# Mutating a minibinder against a bacterial peroxiredoxin

The surface this binder covered on its target, a bacterial thioredoxin-dependent peroxiredoxin, had two parts. One was a stretch of strands and their connecting loop, where leucine, tyrosine and phenylalanine side chains lay among lysines. The other was a neighbouring loop running into a helix. The binder was a 93-residue miniprotein.

Target sequence: MKLTAGQPAPDFKLTDQHGNEITLQQLKGSKVLLYFYPKANTPGCTIQACSLRDHWNELKKKGVTILGVSPDAPAAQKKFSDRYELNFPLLADTERHAAEAYGVWDKKSLYGKLFFGIIRSSFLIDEDGILIGVWYKVKPAETAGNALDLL

Starting binder: GLSPEEKLKNLVEKQAKLIEEVDVDPEEAIELYPSPVEDHKDDGKKLLKRDKELLKIVEGESDEEFAKKYPKAKFVDRGYIVRLLKRSIKVLQ

Predicted structure:
């Protein structure tokens, strides 16, 4: 089910690329920009992650913690993070539980064939864990700007 | 007709646009390629011949040469096109 602003953000408990467990509960008290991408080390996902890395200081000044999420295992997330010098956690949603809870696991079509995949999406979550921005089918380079426009 | 180089350019640009617009995992796009050919058996033989020729061209380029030739195709790289063509050849043989 697609989410809307004003709802509580779904909980998650995921491992980042360094082996640290990250939960939404830990991050209450700060804003969170949570974004979902299909696959580490692919061109679209690289553009998105590097754009967010480059806007990291601006978002941090506005009280925002950035978290990326994909089905990639922590080792693949670490290789992606190291290669592009990413400065925020990349969470391994290997069983797609967070993707399903956030409504980002959905139908796609290519060559007339239907399949399920990650819908590139971002979510701005306030200090109390409430969604204040929701963007499904977000373009890689627009992710940081979408959040900043609300701040 | 189009030269092999022009056919390769058309393929690269079309694939880059599809990956960007559908926002699909490139490996899944490879697994879905090529489009169904069961309705075009003779077209399948022509496509096989074309893709073998295009594979030779792209395998002869470096990653750097490829990136310089296709600067606007940001969502694909040389390795993707090589894998796509190899998939196509495997399916059509």
């Amino acid at each position: 089910m697609k989410l809307t602003a004003g709802q509580p953000a779904p909980d998650f408990k995921l491992t980042d690329q360094h082996g640290n467990e990250i939960t939404l509960q830990q991050l209450k008290g700060s804003k969170v920009l949570l974004y979902f991408y299909p696959k580490a080390n692919t061109p679209g996902c690289t553009i998105q992650a590097c754009s967010l890395r480059d806007h990291w200081n601006e978002l941090k000044k506005k009280g925002v913690t950035i978290l990326g999420v994909s089905p990639d295992a922590p080792a693949a997330q670490k290789k992606f993070s190291d290669r592009y010098e990413l400065n925020f956690p990349l969470l391994a949603d290997t069983e797609r539980h967070a993707a399903e809870a956030y409504g980002v696991w959905d139908k796609k079509s290519l060559y007339g064939k239907l399949f399920f995949g990650i819908i590139r999406s971002s979510f701005l979550i306030d200090e109390d864990g409430i969604l204040i921005g929701v963007w499904y089918k977000v373009k890689p380079a627009e992710t940081a700007g979408n959040a900043l426009d609300l701040l | 007709g189009l030269s092999p180089e022009e056919k390769l350019k058309n393929l690269v640009e079309k694939q880059a646009k599809l990956i960007e617009e559908v926002d699909v995992d490139p490996e899944e796009a490879i697994e879905l390629y090529p489009s169904p050919v069961e309705d075009h058996k003779d077209d399948g033989k022509k496509l096989l011949k074309r893709d073998k020729e295009l594979l030779k061209i792209v395998e002869g380029e470096s990653d750097e040469e490829f990136a310089k030739k296709y600067p606007k195709a940001k969502f694909v790289d040389r390795g993707y096109i090589v894998r796509l063509l190899k998939r196509s050849i495997k399916v059509l043989q």

Every structure here, and every gain, loss or tie, was computed rather than measured. Each mutant was built on and compared with the best design so far, which I'll call the template. All mutations were in the binder.

## Helix 1 and the binder's loops

The first mutant combined leucine 18 to arginine with phenylalanine 75 to isoleucine, and its predicted affinity went down. On helix 1, Arg18 still lay against the target's Leu110 and Tyr111. In a binder loop, Ile75 met target Pro43 in place of Gly44 and Ile47, while binder Pro36 lost target Lys113. A positive charge may have suited this lysine-rich surface poorly, but neither mutation was tested alone.

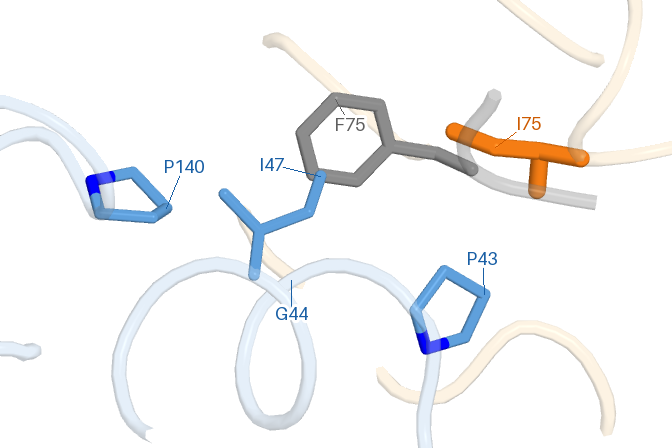
Phenylalanine 75 to isoleucine near target Pro43, Gly44 and Ile47, with the old side chain gray, the new one orange and target residues blue. These views use one predicted model apiece and draw its polar contacts as dashes; some don't hold up in repeat predictions, and the text doesn't count them.

When aspartate 25 to tryptophan and glutamate 28 to phenylalanine were introduced, the modelled complex was about as tight as before. Trp25, in the loop between helices 1 and 2, kept target Lys39 and added Thr42, while Phe28 on helix 2 stayed against target Phe115. New hydrogen bonds elsewhere may have been offset by lost packing, including that against target Lys113. Neither mutation was kept.

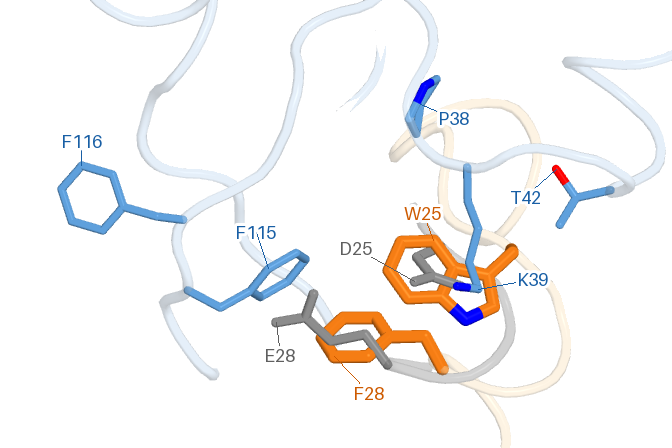
Aspartate 25 to tryptophan and glutamate 28 to phenylalanine, with target Lys39, Thr42 and Phe115.

Once leucine 18 to tyrosine and valine 24 to glycine were in the sequence, predicted affinity was far lower. Leu18 had rested on the target's Leu110 and Tyr111, and Val24 on its Phe115, but the mutant could not be placed reliably. Glycine removes a hydrophobic side chain and loosens a loop, while tyrosine needs extra room, so either could have been responsible.

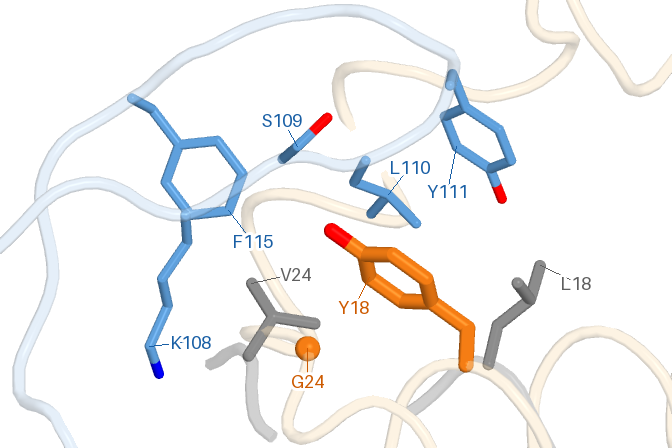
Leucine 18 to tyrosine and valine 24 to glycine, laid onto the template's pose beside target Leu110, Tyr111 and Phe115.

With aspartate 23 to tyrosine and phenylalanine 75 to histidine installed, the design was predicted to be a much poorer binder. Loop residue Asp23 had made a salt bridge with target Arg120 and a backbone hydrogen bond to target Lys108. No dependable binding arrangement emerged for the mutant. Losing the charge pair was a plausible cause, although histidine also replaced the ring that had covered target Gly44 and Ile47.

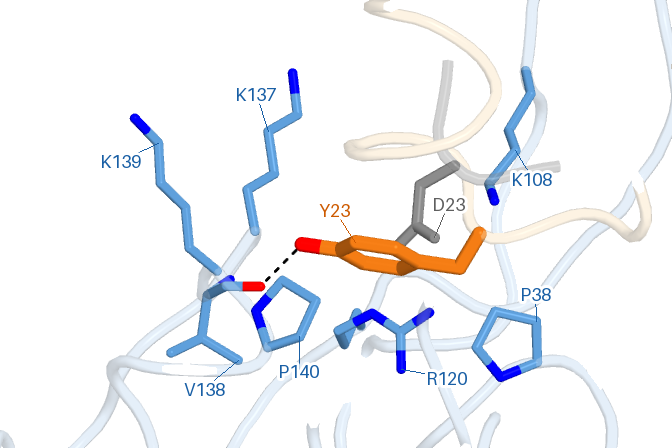
Aspartate 23 to tyrosine, with target Pro38, Lys108 and Arg120.

## Around the target's Leu110 and Tyr111

For the modelled complex, aspartate 25 to glutamine plus tyrosine 33 to leucine was a strongly affinity-reducing change. Asp25 had touched target Lys39, and Tyr33 on helix 2 had leaned on target Tyr111. The mutant's position on the target was uncertain, leaving two suspects: an acid removed beside a lysine, and an aromatic ring removed beside another ring.

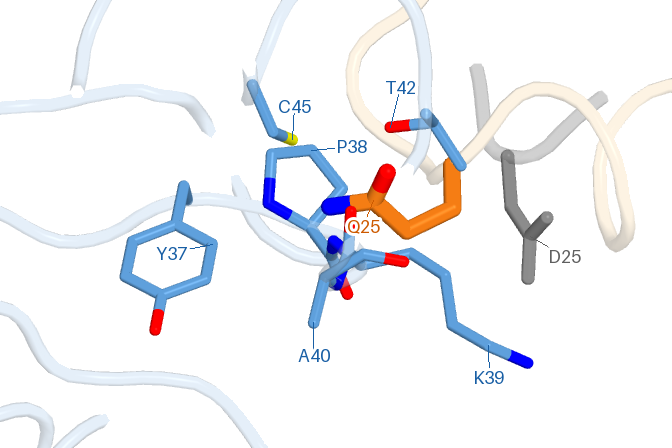
Aspartate 25 to glutamine, laid onto the template's pose near target Pro38, Lys39 and Thr42.

For leucine 18 to glutamate with proline 26 to alanine, expected binding was on par with the template's. Glu18 held target Leu110 but let go of Tyr111, and Ala26, at the start of helix 2, gave up the proline's contact with target Thr42. Binder Val22 gained a backbone hydrogen bond to target Lys108, which perhaps compensated. The template stayed as it was.

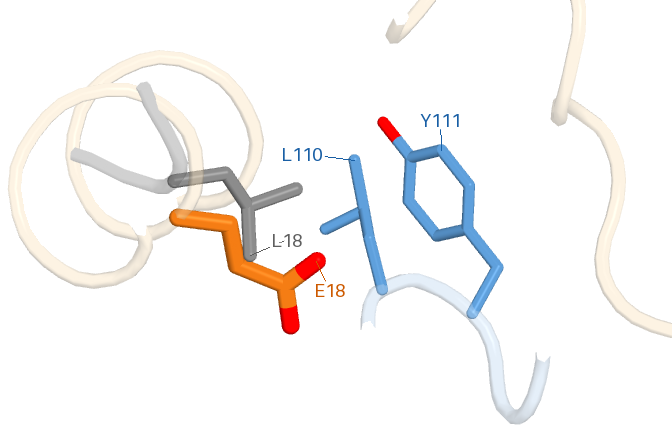
Leucine 18 to glutamate beside target Leu110 and Tyr111.

The next mutant paired leucine 18 to phenylalanine with tyrosine 33 to methionine, and predicted affinity fell sharply. Both original residues had contacted target Tyr111, and there was no trustworthy model of the new contacts. A rigid ring at binder position 18 could have crowded the site, or flexible methionine could have been a poor substitute for the ring at 33.

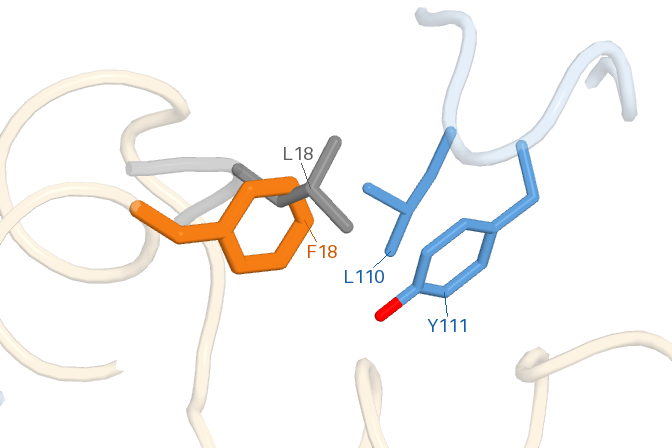
Leucine 18 to phenylalanine beside target Leu110 and Tyr111.

When tyrosine 33 to phenylalanine and glutamate 61 to methionine were introduced, computed binding was essentially no different. Phe33 sat against target Tyr111 as the tyrosine had, and loop position 61 made no lasting contact with the target in either form. This suggested that the hydroxyl of Tyr33 was dispensable. The pair was not carried forward.

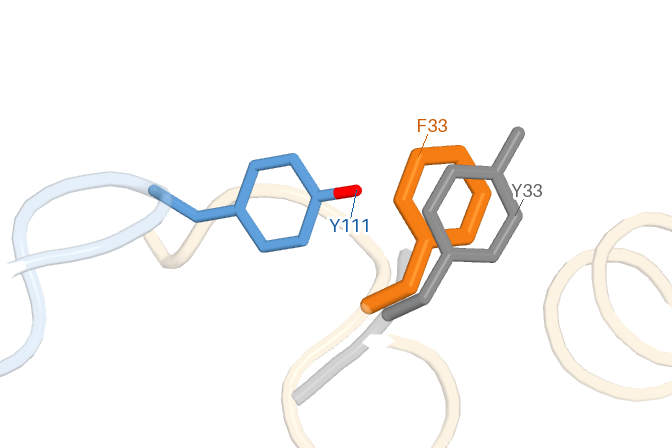
Tyrosine 33 to phenylalanine next to target Tyr111.

Once tyrosine 33 to glutamate was in the sequence on its own, predicted affinity was far lower, and the binder had no well-defined placement. Here the loss belonged to a single position. Taken with the phenylalanine, leucine and methionine mutants, it suggested that target Tyr111 favored a broad aromatic partner, which a charged carboxylate could not imitate.

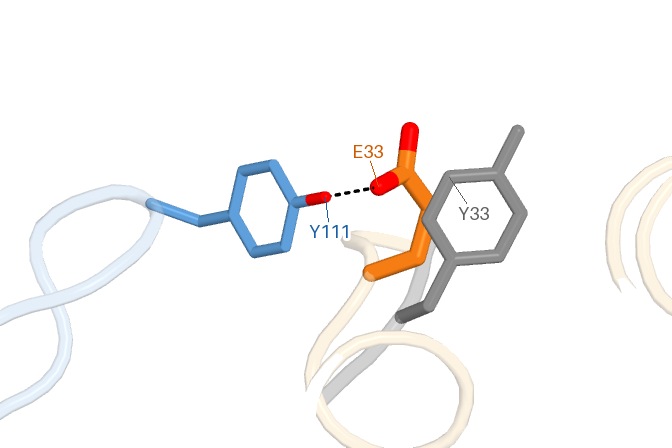
Tyrosine 33 to glutamate next to target Tyr111.

With glutamine 15 to phenylalanine and valine 22 to alanine installed on helix 1, the design was predicted to be an equivalent binder and was not kept. Phe15 only grazed target Tyr111, to which Gln15 had hydrogen bonded. Ala22 made a backbone hydrogen bond to target Lys108, which the valine had hardly reached, and binder Ala29 made one to target Tyr111. These may have balanced the missing glutamine bond and some lost packing on target Leu110 and Phe115.

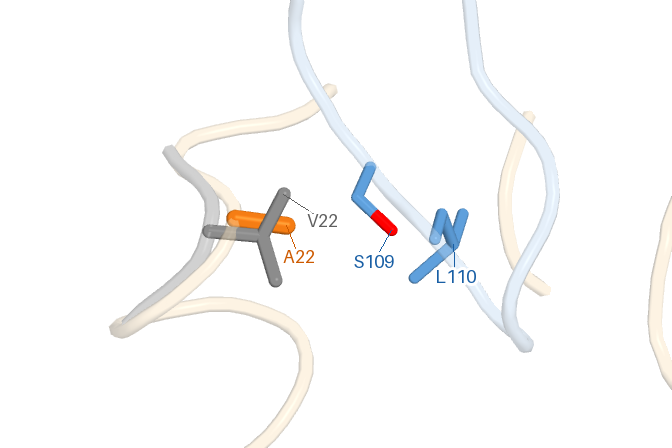
Valine 22 to alanine near target Ser109 and Leu110.

## The flanks at target Lys113 and Pro43

In the modelled complex, proline 36 to valine was an affinity-neutral change, so the template stood. Pro36 on helix 2 had rested against target Lys113, whereas valine found no steady partner. Binder Leu32 also lost its backbone hydrogen bond to that lysine. Apparently neither contact had contributed much.

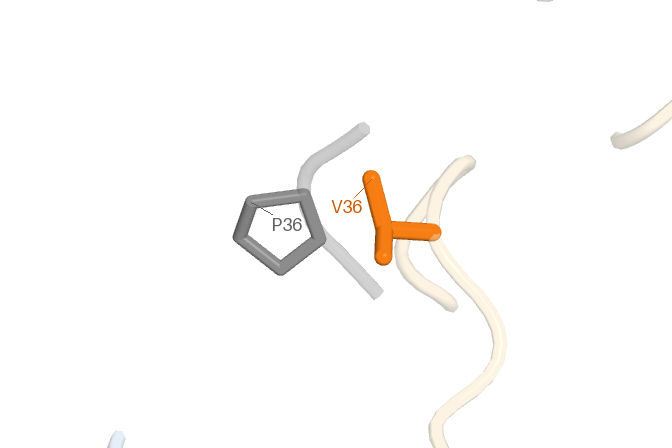
Proline 36 to valine, with the old binder laid onto the new pose and no target residue close enough to draw.

For leucine 18 to glutamine with phenylalanine 75 to valine, binding was expected to be stronger, and this mutant became the template. Gln18 lay against target Leu110, without the leucine's contact to Tyr111. Val75 left target Gly44 and Ile47 and merely brushed Pro43. Binder Val22 gained the backbone hydrogen bond to target Lys108, but that bond had also appeared in neutral mutants. The contacts therefore did not explain the gain, and neither mutation could take sole credit.

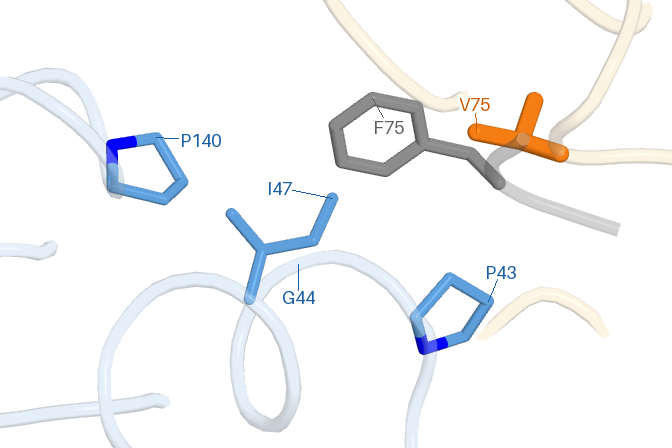
Phenylalanine 75 to valine near target Pro43, Gly44 and Ile47.

## Helix 2 and its neighbours along the target's strands

Glutamate 28 to tyrosine came next, and predicted affinity went up. Both side chains contacted target Phe115, but a ring probably made a better partner for it than a carboxylate. Binder Pro36 also picked up target Tyr111, while binder Pro34 lost a backbone hydrogen bond to target Lys113. Phenylalanine at 28 had been part of a neutral mutant, so the accompanying Trp25, the older template or the missing hydroxyl may have mattered there. Tyr28 joined the template.

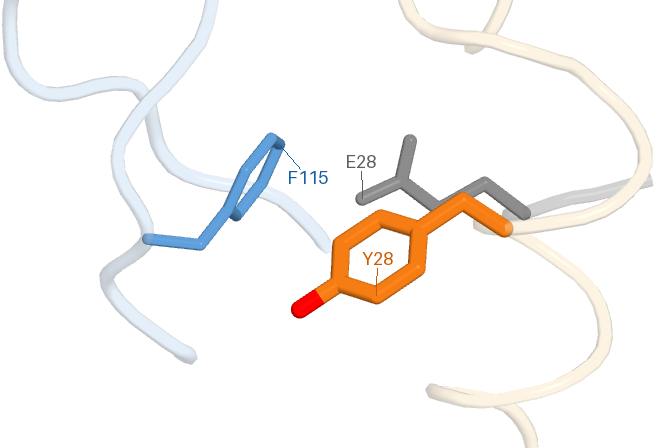
Glutamate 28 to tyrosine beside target Phe115.

When glutamine 15 to serine and aspartate 25 to glycine were introduced, the complex was predicted to be far weaker. In the template, Gln15 had hydrogen bonded to target Tyr111 and Asp25 had formed a salt bridge with target Lys39. The mutant settled into no convincing arrangement. Both positions had accepted large aromatics earlier, so lost side-chain bulk or a floppier loop seemed likelier causes than the missing polar bonds alone.

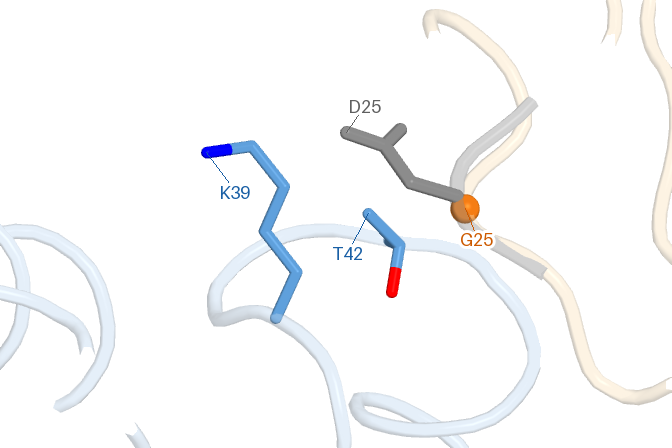
Aspartate 25 to glycine near target Lys39 and Thr42.

Once tyrosine 28 to serine and leucine 32 to tryptophan were in place, computed affinity was much lower. Ser28 no longer reached target Phe115. Trp32 kept the leucine's contacts with target Leu110, Tyr111 and Lys113, but lost Phe115 and the backbone hydrogen bond to Lys113. Both helix 2 positions had thus withdrawn from the same hydrophobic ring, which probably accounted for much of the drop.

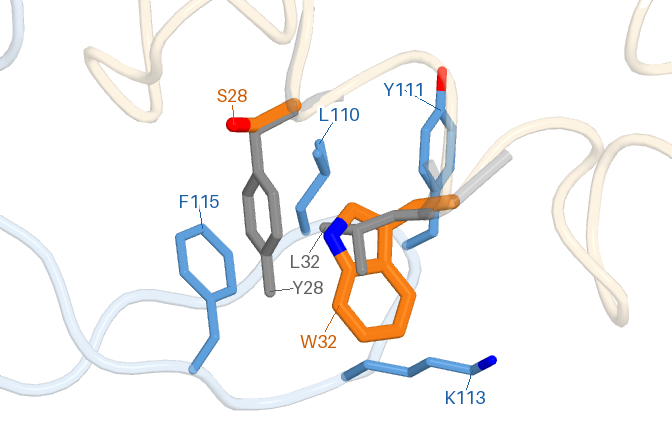
Leucine 32 to tryptophan and tyrosine 28 to serine, with target Leu110, Tyr111, Lys113 and Phe115.

With glutamine 18 to isoleucine and tyrosine 33 to leucine installed, the design was modelled as a far inferior binder. Gln18 had touched both target Leu110 and Tyr111 in this template, while Ile18 touched only Leu110. Leu33 still met target Tyr111, but binder Gln15 and Pro36 lost hold of it. That fitted a need for a ring at 33, though isoleucine may have shared the blame.

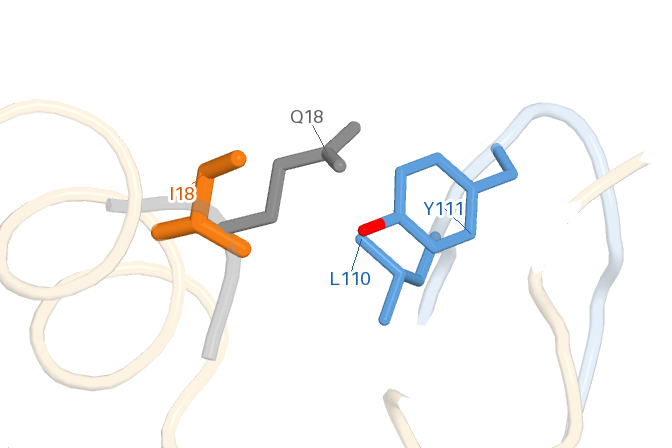
Glutamine 18 to isoleucine beside target Leu110 and Tyr111.

For the modelled complex, proline 34 to isoleucine plus proline 36 to alanine was an affinity-enhancing change, and both entered the template. Ile34 lost the proline's faint contact with target Lys113, and Ala36 only skimmed target Tyr111 and Lys113, where Pro36 had packed. Elsewhere, binder Val22 gained target Leu110 and Phe115, binder Pro26 gained target Pro43, and binder Leu32 lost its backbone bond to target Lys113. Proline cannot donate a helical hydrogen bond, so the replacements may have let helix 2 sit better, although valine at 36 alone had not helped.

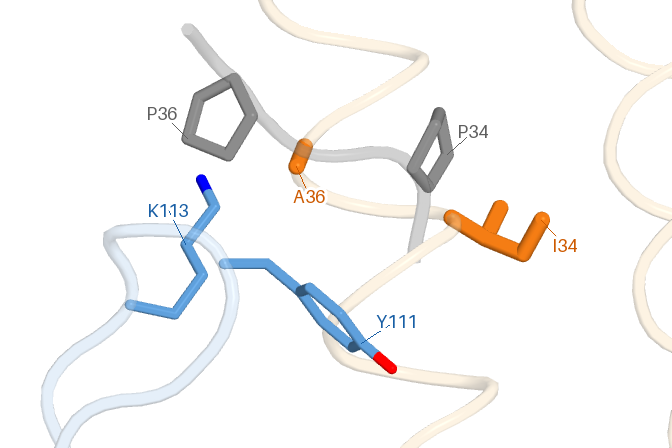
Proline 36 to alanine and proline 34 to isoleucine near target Tyr111 and Lys113.

For alanine 29 to phenylalanine, expected binding was far weaker than the template's. Ala29 on helix 2 had made only light contact with target Leu110 and Tyr111. Phe29 pressed on Leu110 and binder Ala36 gained target Tyr111, but binder Gln15 lost its hydrogen bond to that tyrosine and binder Leu32 came off target Lys113. The ring probably acted as a wedge where there was little room.

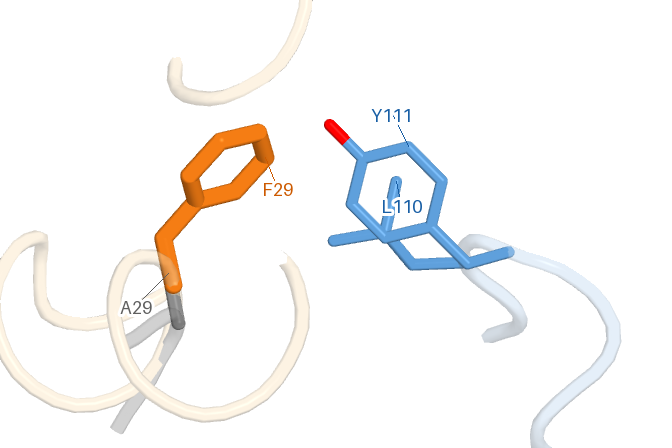
Alanine 29 to phenylalanine beside target Leu110 and Tyr111.

## The interface as a whole

The best design carried leucine 18 to glutamine, glutamate 28 to tyrosine, proline 34 to isoleucine, proline 36 to alanine and phenylalanine 75 to valine. It was predicted to bind far better than the starting binder, with a confidently modelled interface.

Final binder: GLSPEEKLKNLVEKQAKQIEEVDVDPEYAIELYISAVEDHKDDGKKLLKRDKELLKIVEGESDEEFAKKYPKAKVVDRGYIVRLLKRSIKVLQ

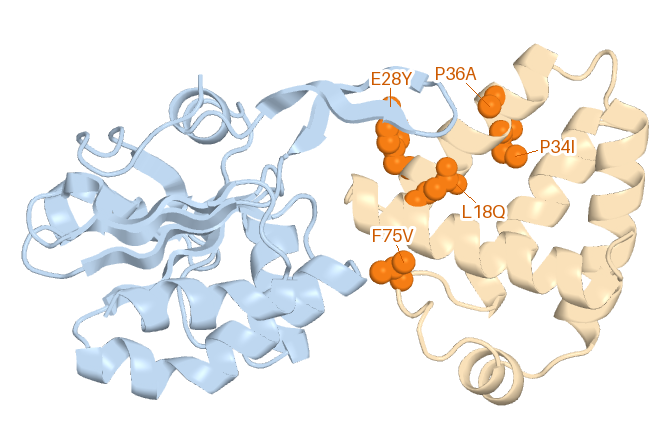
The whole final complex, with the target pale blue, the binder pale orange and the side chains that differ from the start as orange spheres.

The predictions favored a binder that covered the target's Leu110, Tyr111 and Phe115. On helix 2, that meant an aromatic ring at 33, tyrosine at 28, a small residue at 29 and probably leucine at 32, which touched all three. Around this core, the binder's Asp23, Asp25 and Asp39 paired with the target's Arg120, Lys39 and Lys113, respectively. Binder Val22 and Asp23 made backbone hydrogen bonds to target Lys108, and binder Gln15 bonded to target Tyr111.

The predictions also favored Gln18 with Val75, and Ile34 with Ala36, though each was seen only as a pair. They argued most directly against glutamate at 33 and a bulky ring at 29. With less certainty, since these came in double mutants, they disfavored other nonaromatic residues at 33, glycine at 24 or 25, arginine or an aromatic at 18, loss of the acid at 23, and changes at 28 and 32 that together uncovered the target's Phe115.